Biochemist: The surface this minibinder covers, on an NYN domain-containing protein from Chloroflexota, is a hydrophobic patch of helices bordered by arginine and lysine.

The target sequence is: MSLTIHWDNSGKLPPYSCIFWNFEGKWDWNEFMQCDQTAYNWHMEHLDHPIYTIADMTDSTGIPRKGAINFFLKSVNNVVPNRALVTIIAPGRGFMAAIEPIMRRLAPVTMQAYHRVQTLDEAYELILSHMATAE

The starting binder is: SDEIDAAFARVLGQLKARDRNYPDLLAQMASIADDYLDDLLDDADDDDDEVPADADEDLFNERVDRAVLRRIADFLREDYPDLADILEEAIA

Predicted complex (target, then binder):
Amino acid sequence: MSLTIHWDNSGKLPPYSCIFWNFEGKWDWNEFMQCDQTAYNWHMEHLDHPIYTIADMTDSTGIPRKGAINFFLKSVNNVVPNRALVTIIAPGRGFMAAIEPIMRRLAPVTMQAYHRVQTLDEAYELILSHMATAE
Amino acid sequence: SDEIDAAFARVLGQLKARDRNYPDLLAQMASIADDYLDDLLDDADDDDDEVPADADEDLFNERVDRAVLRRIADFLREDYPDLADILEEAIA
């Protein structure tokens, strides 16, 4: 309930082009793993085009205890052929800013697709820019 | 910083070349980072889950980063003291 996933329906992007993760309150690693499996399945169902991701963490009130780096690395390293950019909205302060350099050192190739941004508008701007230059 | 990133990349490259259990070493490094961060979250749960104000945020993040790197260097020191030295020098 605290963590949900859906296809972006903002009208800013083509249908089935961007997976939206909504992190609210205190979510847990079981919710994360279920959403990650769903996202993997959605990638595999749409292999004909690149798929973007927005992970909105602005309303997250805490990261679950035990093993955050390992859980995030498991997701990052669960490679799909049509993963495009992954934008993580985690403004300013907190856990995600602290772990970003650690994550990039431990997964330097796969983390190249991952970008921490401050706002939802910034996330869409990055995705649109990437779409324009990927063709 | 760029010097720390370059030092860590060099250490990982040499571990990959020298140790056939490299994936296990990576997992242990991730667990070292997790153990440190879990301790920080335990301390934060006494209050709320917020980091200090913006003026202190860069110092706090740098402290976390250096603490993790030092613990990874300590982990490497028994079997790979040369690589541990590379990390310690970069974070000094």
């Amino acid at each position: 309930m605290s963590l949900t996933i859906h296809w972006d329906n903002s009208g800013k992007l083509p249908p089935y082009s961007c997976i939206f993760w909504n992190f609210e309150g205190k979510w847990d690693w079981n919710e994360f793993m279920q959403c990650d499996q769903t996202a993997y399945n959605w990638h595999m169902e749409h292999l004909d085009h690149p798929i973007y991701t927005i992970a909105d963490m602005t309303d997250s009130t805490g990261i679950p205890r035990k093993g955050a780096i390992n859980f995030f690395l498991k997701s990052v390293n669960n490679v799909v052929p049509n993963r495009a950019l992954v934008t993580i909205i985690a403004p300013g302060r907190g856990f995600m800013a602290a772990i970003e350099p650690i994550m990039r050192r431990l997964a330097p190739v796969t983390m190249q697709a991952y970008h921490r941004v401050q706002t939802l508008d910034e996330a869409y701007e990055l995705i649109l820019s990437h779409m324009a230059t990927a063709e | 910083s760029d010097e720390i990133d370059a030092a860590f990349a060099r250490v990982l490259g040499q571990l990959k070349a020298r140790d056939r259990n490299y994936p296990d070493l990576l997992a242990q490094m991730a667990s070292i980072a997790d153990d440190y961060l879990d301790d920080l979250l335990d301390d934060a749960d006494d209050d709320d889950d917020e980091v200090p104000a913006d003026a202190d945020e860069d110092l706090f993040n740098e402290r976390v980063d250096r603490a993790v790197l030092r613990r990874i260097a300590d982990f490497l020191r028994e079997d790979y003291p040369d690589l541990a030295d590379i990390l310690e020098e970069a974070i000094a």

Structural biologist: The structures and binding outcomes we discuss are all computed predictions, not measured results. Each design is built on, and compared with, the best so far, our baseline.

Biochemist: What do the binder mutations A9F, L12V and E57D do?

Structural biologist: The modelled interface improves, and all three enter the baseline. In helix 1, F9 rests against target R105 and P108, where alanine had no lasting contact. V12 and D57 only shed marginal contacts, so the ring is the likeliest contributor, though it isn't isolated.

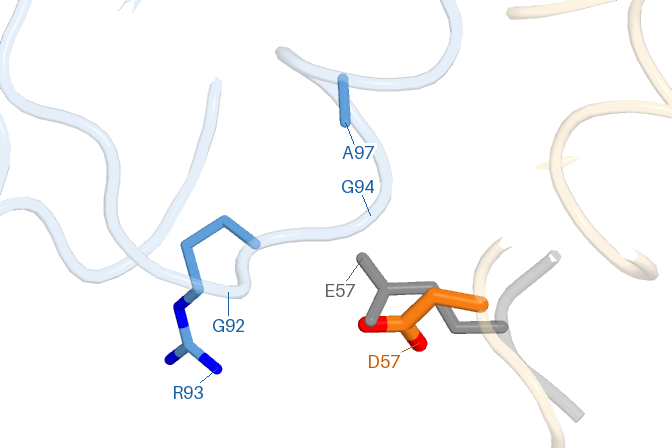
E57D near target G92, R93, G94 and A97, with the old side chain gray, the new orange and target residues blue. Here and below, any dashes link polar atoms that lie close in one sampled model; a bond that most other predictions lack is treated as absent in the text.

Biochemist: And A30Q, L41V, D42Y and D57T?

Structural biologist: A large predicted loss. Q30 gains a hydrogen bond to target L106's backbone, but Y42 gives up the salt bridge to target R65, and binder D34 loses a hydrogen bond to target N70. Those losses may outweigh the gain.

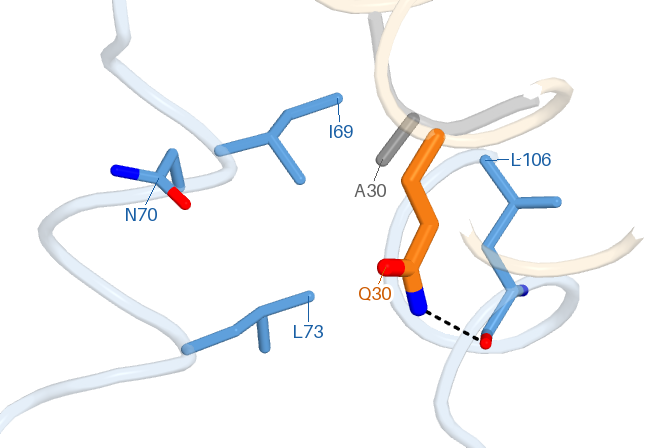
A30Q beside target I69, N70, L73 and L106.

Biochemist: What about F8D, M29I, D34T and D65Q?

Structural biologist: They are expected to reduce affinity sharply. The binder can't be placed reliably, so its new contacts are unknown. Plausibly it misses D34's hydrogen bonds to the target backbone, and the contacts of F8 and D65 with target R105.

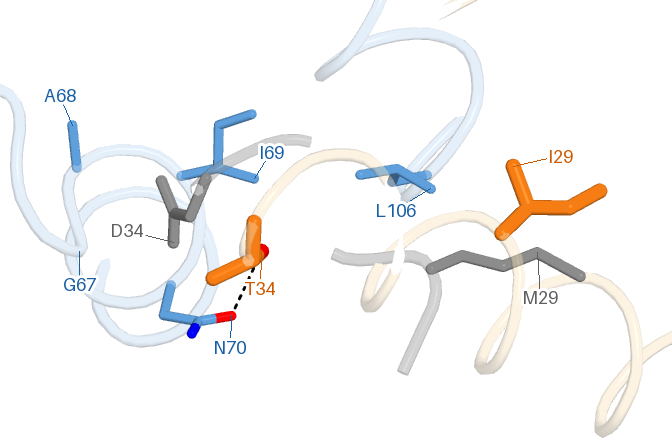
D34T and M29I with target G67, A68, I69, N70 and L106.

Biochemist: How do S31G, R63E and V68L fare?

Structural biologist: The modelled interface deteriorates badly. L68 still meets target I102 and E63 makes no stable contact, but the binder shifts, losing hydrogen bonds to target N70 and K66. Glycine may loosen helix 2, or leucine may fit differently.

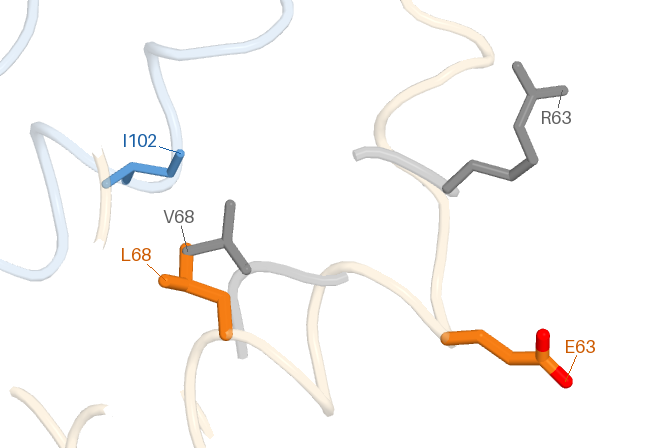
V68L and R63E with target I102.

Biochemist: Suppose we take I4H, F9M, D34F and V68L?

Structural biologist: The predicted loss is large. Binder D34 bonds to the backbone of target A68, I69 and N70, as aspartate often does at a helix's start. Phenylalanine finds hydrophobic contacts but can't supply those bonds, and the binder moves. M9 also forfeits F9's packing.

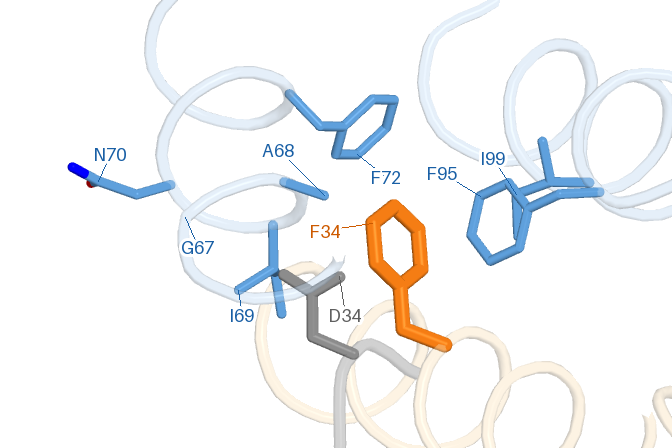
D34F among target A68, I69, N70, F95 and I99.

Biochemist: What happens with P23L, D45G and D57E?

Structural biologist: Predicted binding is about the same, so the baseline stays. G45 trades a salt bridge with target R65 for a backbone hydrogen bond, perhaps compensating. Binder positions 23 and 57 make little or no contact.

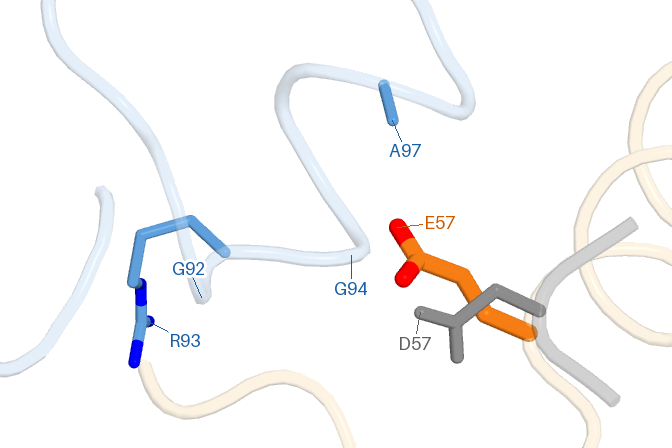
D57E near target G92, R93, G94 and A97.

Biochemist: And D5E, F9E, A30K and N61F?

Structural biologist: The modelled interface deteriorates greatly. N61 lies against target A98, whereas F61 reaches target I63, I69 and F95, but with the binder docked differently. E9 loses the ring's contacts. New packing apparently doesn't repay abandoning the original arrangement.

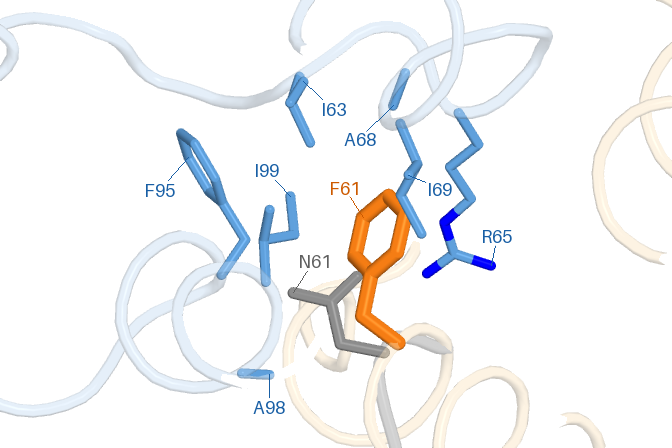
N61F with target I63, I69, F95 and A98, the old binder superimposed on the new pose.

Biochemist: What of D34F, D45S, D57M and F60Q?

Structural biologist: Another large predicted loss. F34 again exchanges hydrogen bonds for packing, the binder slides, and its D38 leaves target K66. S45 also drops a salt bridge. Seeing this shift twice, with different accompanying mutations, points toward D34F.

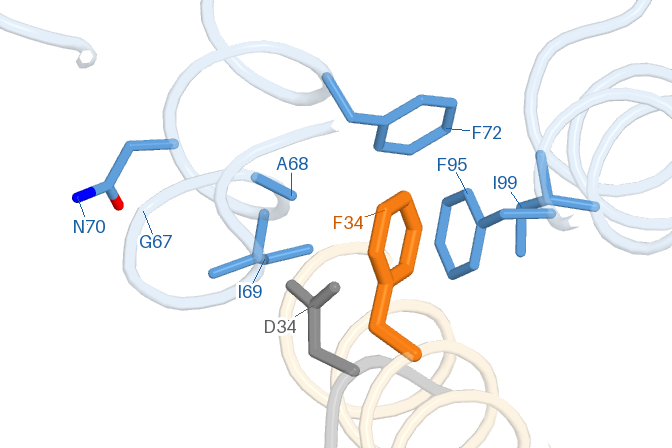
D34F with target A68, I69, N70, F72 and F95.

Biochemist: How about F8V, A30S, D38L and D45N?

Structural biologist: These are expected to reduce affinity greatly. L38 leans on target R65 but loses aspartate's hydrogen bond to target K66's backbone, and N45 forms no salt bridge. Removing two acids beside that basic loop probably hurts.

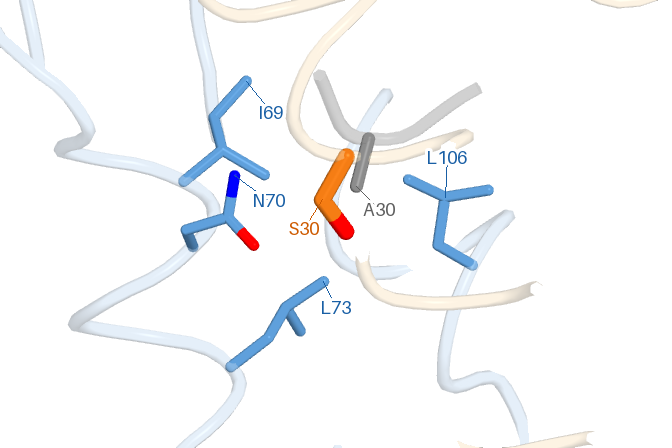
A30S beside target I69, N70, L73 and L106.

Biochemist: What comes of A17E, A27G, D46Y and D48G?

Structural biologist: A predicted gain, and all four join the baseline. Loop positions 46 and 48, previously unengaged, now hydrogen-bond to target R65 through their backbones, and binder D38 adds a salt bridge to it. Some packing on target F95 and A98 goes. I infer that the loop settles around the arginine, perhaps helped by glycine's flexibility.

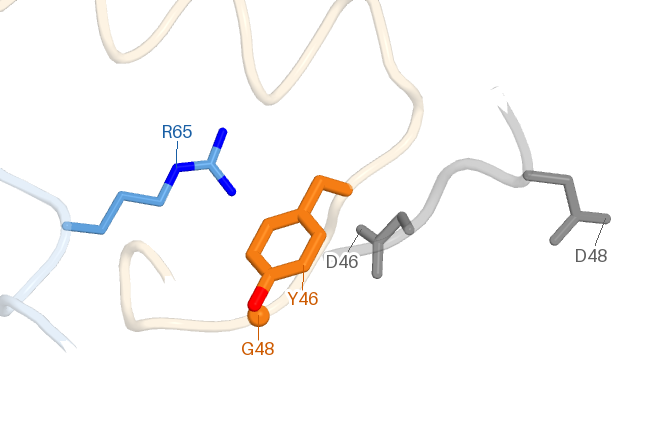
D46Y and D48G with target R65.

Biochemist: And D5Q, A30E, D38Y and D65L?

Structural biologist: A large predicted loss, with no trustworthy placement of the binder. In the baseline, D5 and D65 pair with target R105, and D38 with target R65 and K66. Neutral replacements likely weaken both charged anchors.

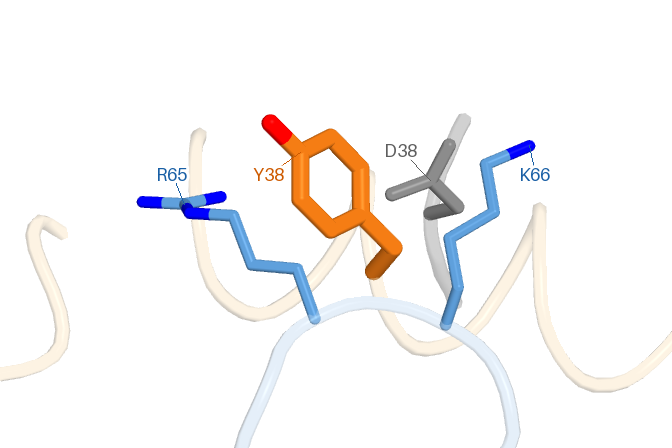
D38Y with target R65 and K66.

Biochemist: What do L26I, S31G and E50R give?

Structural biologist: The modelled interface deteriorates. G31 loses serine's hydrogen bond to target N70, and R50 loses glutamate's contacts with target K26, T61 and G62. The lysine may repel arginine; nearby binder D49 and A53 lose bonds too.

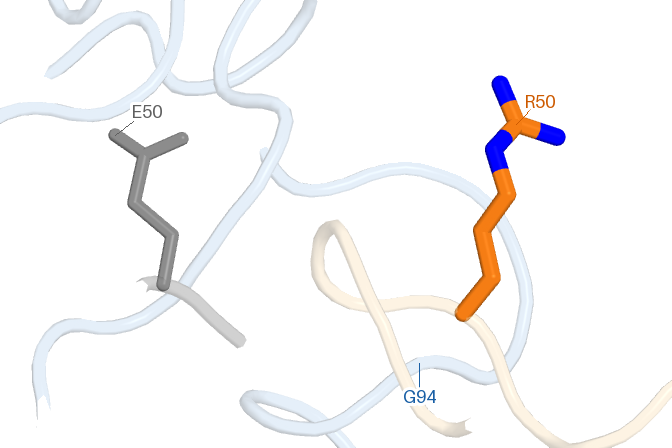
E50R with target G94, the old binder superimposed on the new pose.

Biochemist: How do F8Y, F9R, P52Q and A53M compare?

Structural biologist: They are expected to reduce affinity. M53 touches more of the target but lacks alanine's backbone pairing with target T61. R9 loses the packing on target R105 and P108, possibly because like charges repel.

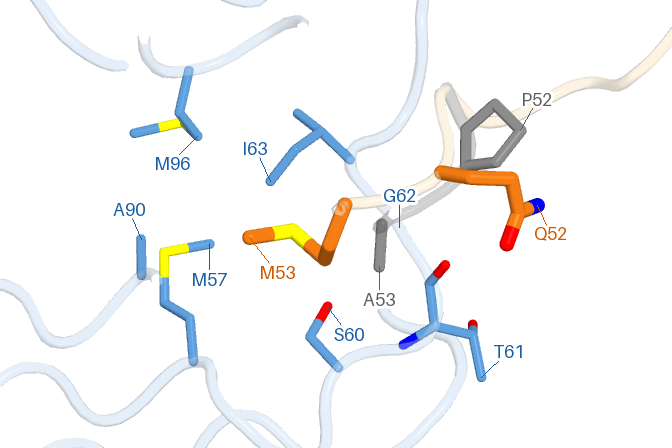
A53M and P52Q near target M57, S60, T61, G62 and I63.

Biochemist: And R10D, L25V and V51I?

Structural biologist: The modelled interface holds level. I51 keeps valine's backbone pairing with target I63 and adds packing on target I63 and R65, without evident benefit. The other two sit outside the interface, and the baseline stands.

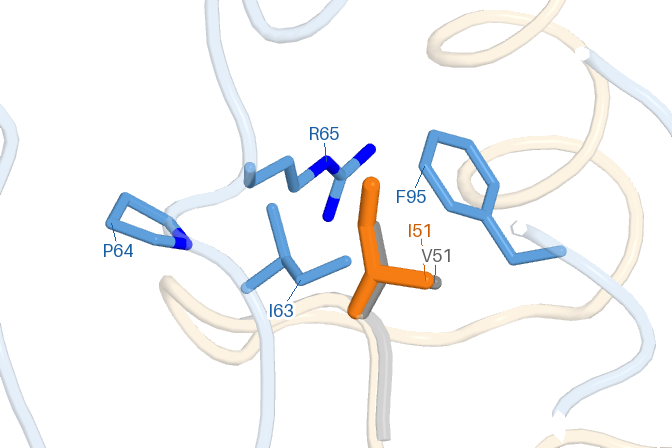
V51I with target I63, P64, R65 and F95.

Biochemist: What if V51I comes with L26I and Q28E?

Structural biologist: Essentially no predicted change, so none is kept. I51 repeats its contacts and I26 sits more firmly against target L106. Valine appears sufficient at binder position 51.

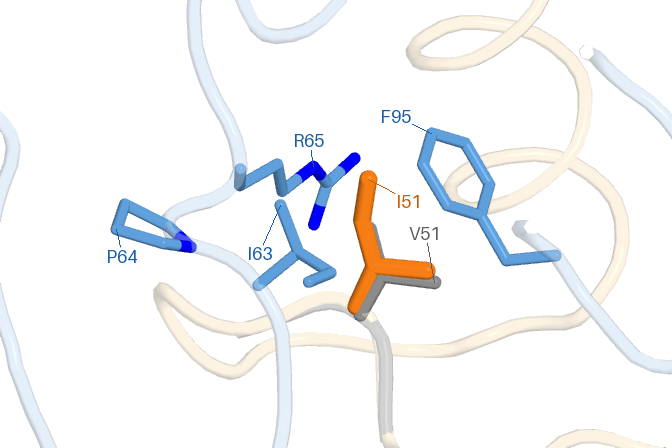
V51I beside target I63, P64, R65 and F95.

Biochemist: What about A30K, L41T and P52N?

Structural biologist: The modelled interface deteriorates severely. K30 presses on target L73 and L106, which alanine only grazes, T41 nearly leaves target R65, and the binder shifts. Every replacement of A30, even serine, accompanies a large predicted loss, suggesting alanine suits this mostly nonpolar spot, though it never changes alone.

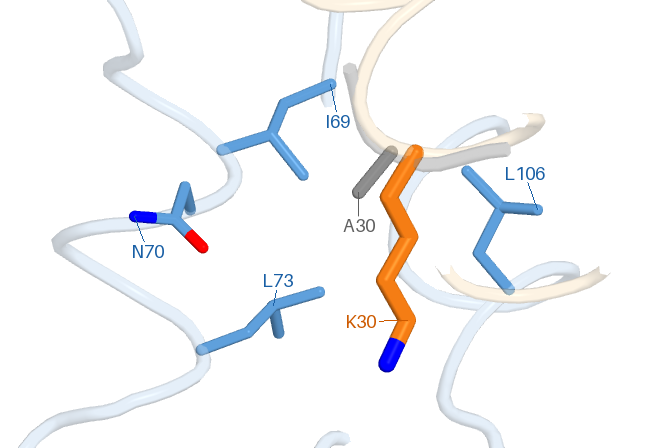
A30K beside target I69, N70, L73 and L106.

Biochemist: And S31Q, E50Q, A55H and V64M?

Structural biologist: A predicted loss. Q31 preserves the hydrogen bond to target N70, and H55 and M64 merely brush the surface. But Q50 loses the bond to target T61, and binder D38 loses both salt bridges, which may explain the decline.

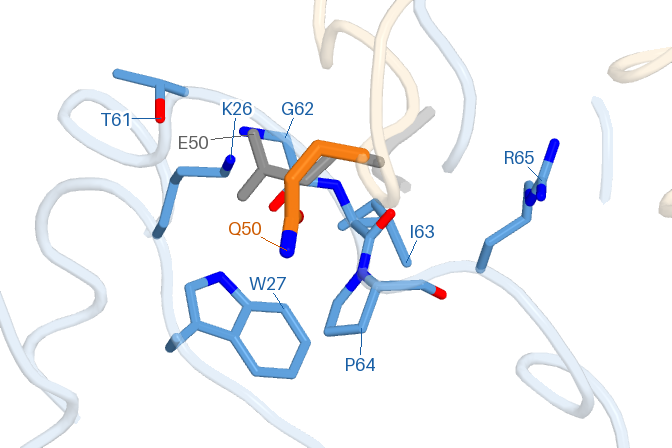
E50Q near target K26, W27, T61 and G62.

Biochemist: Which design comes out best overall?

Structural biologist: The one carrying A9F, L12V, A17E, A27G, D46Y, D48G and E57D, which together are expected to enhance affinity greatly over the start.

Its sequence is: SDEIDAAFFRVVGQLKERDRNYPDLLGQMASIADDYLDDLLDDADYDGDEVPADADDDLFNERVDRAVLRRIADFLREDYPDLADILEEAIA

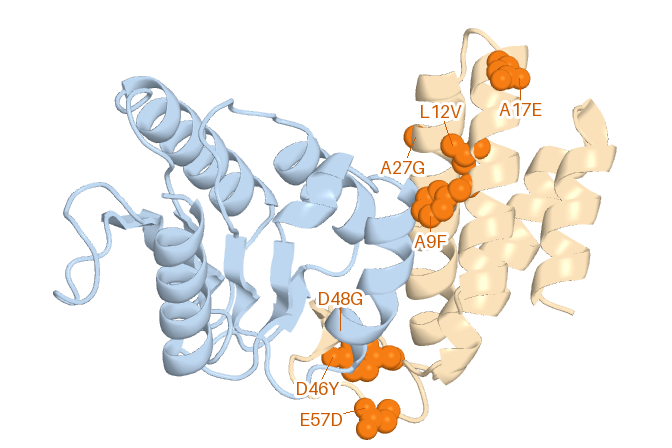
The final complex, target pale blue and binder pale orange, with side chains that differ from the start as orange spheres.

Biochemist: So what does this target want from a binder?

Structural biologist: Mutations come in groups, so individual roles are inferred. The predictions favor aspartate at binder position 34, bonding to the backbone of target A68 through N70, with a hydrogen-bonding side chain at 31. They favor acids facing the basic rim: D5 and D65 for target R105, D38 and D42 for target R65, and D49 and E50 near target K26.

They also favor nonpolar packing: F8 and F9 along target R105, L37 on target I69 and F95, and V68 on target I102. The binder's backbone matters too, with Y46, G48 and D49 bonding to target R65, and V51 and A53 pairing with target I63 and T61.

They disfavor an aromatic ring at binder position 34, charge at 9, glycine at 31, replacing A30, and stripping the anchoring acids. Extra hydrophobic contact seems a poor trade whenever it costs the hydrogen bonds that position the binder.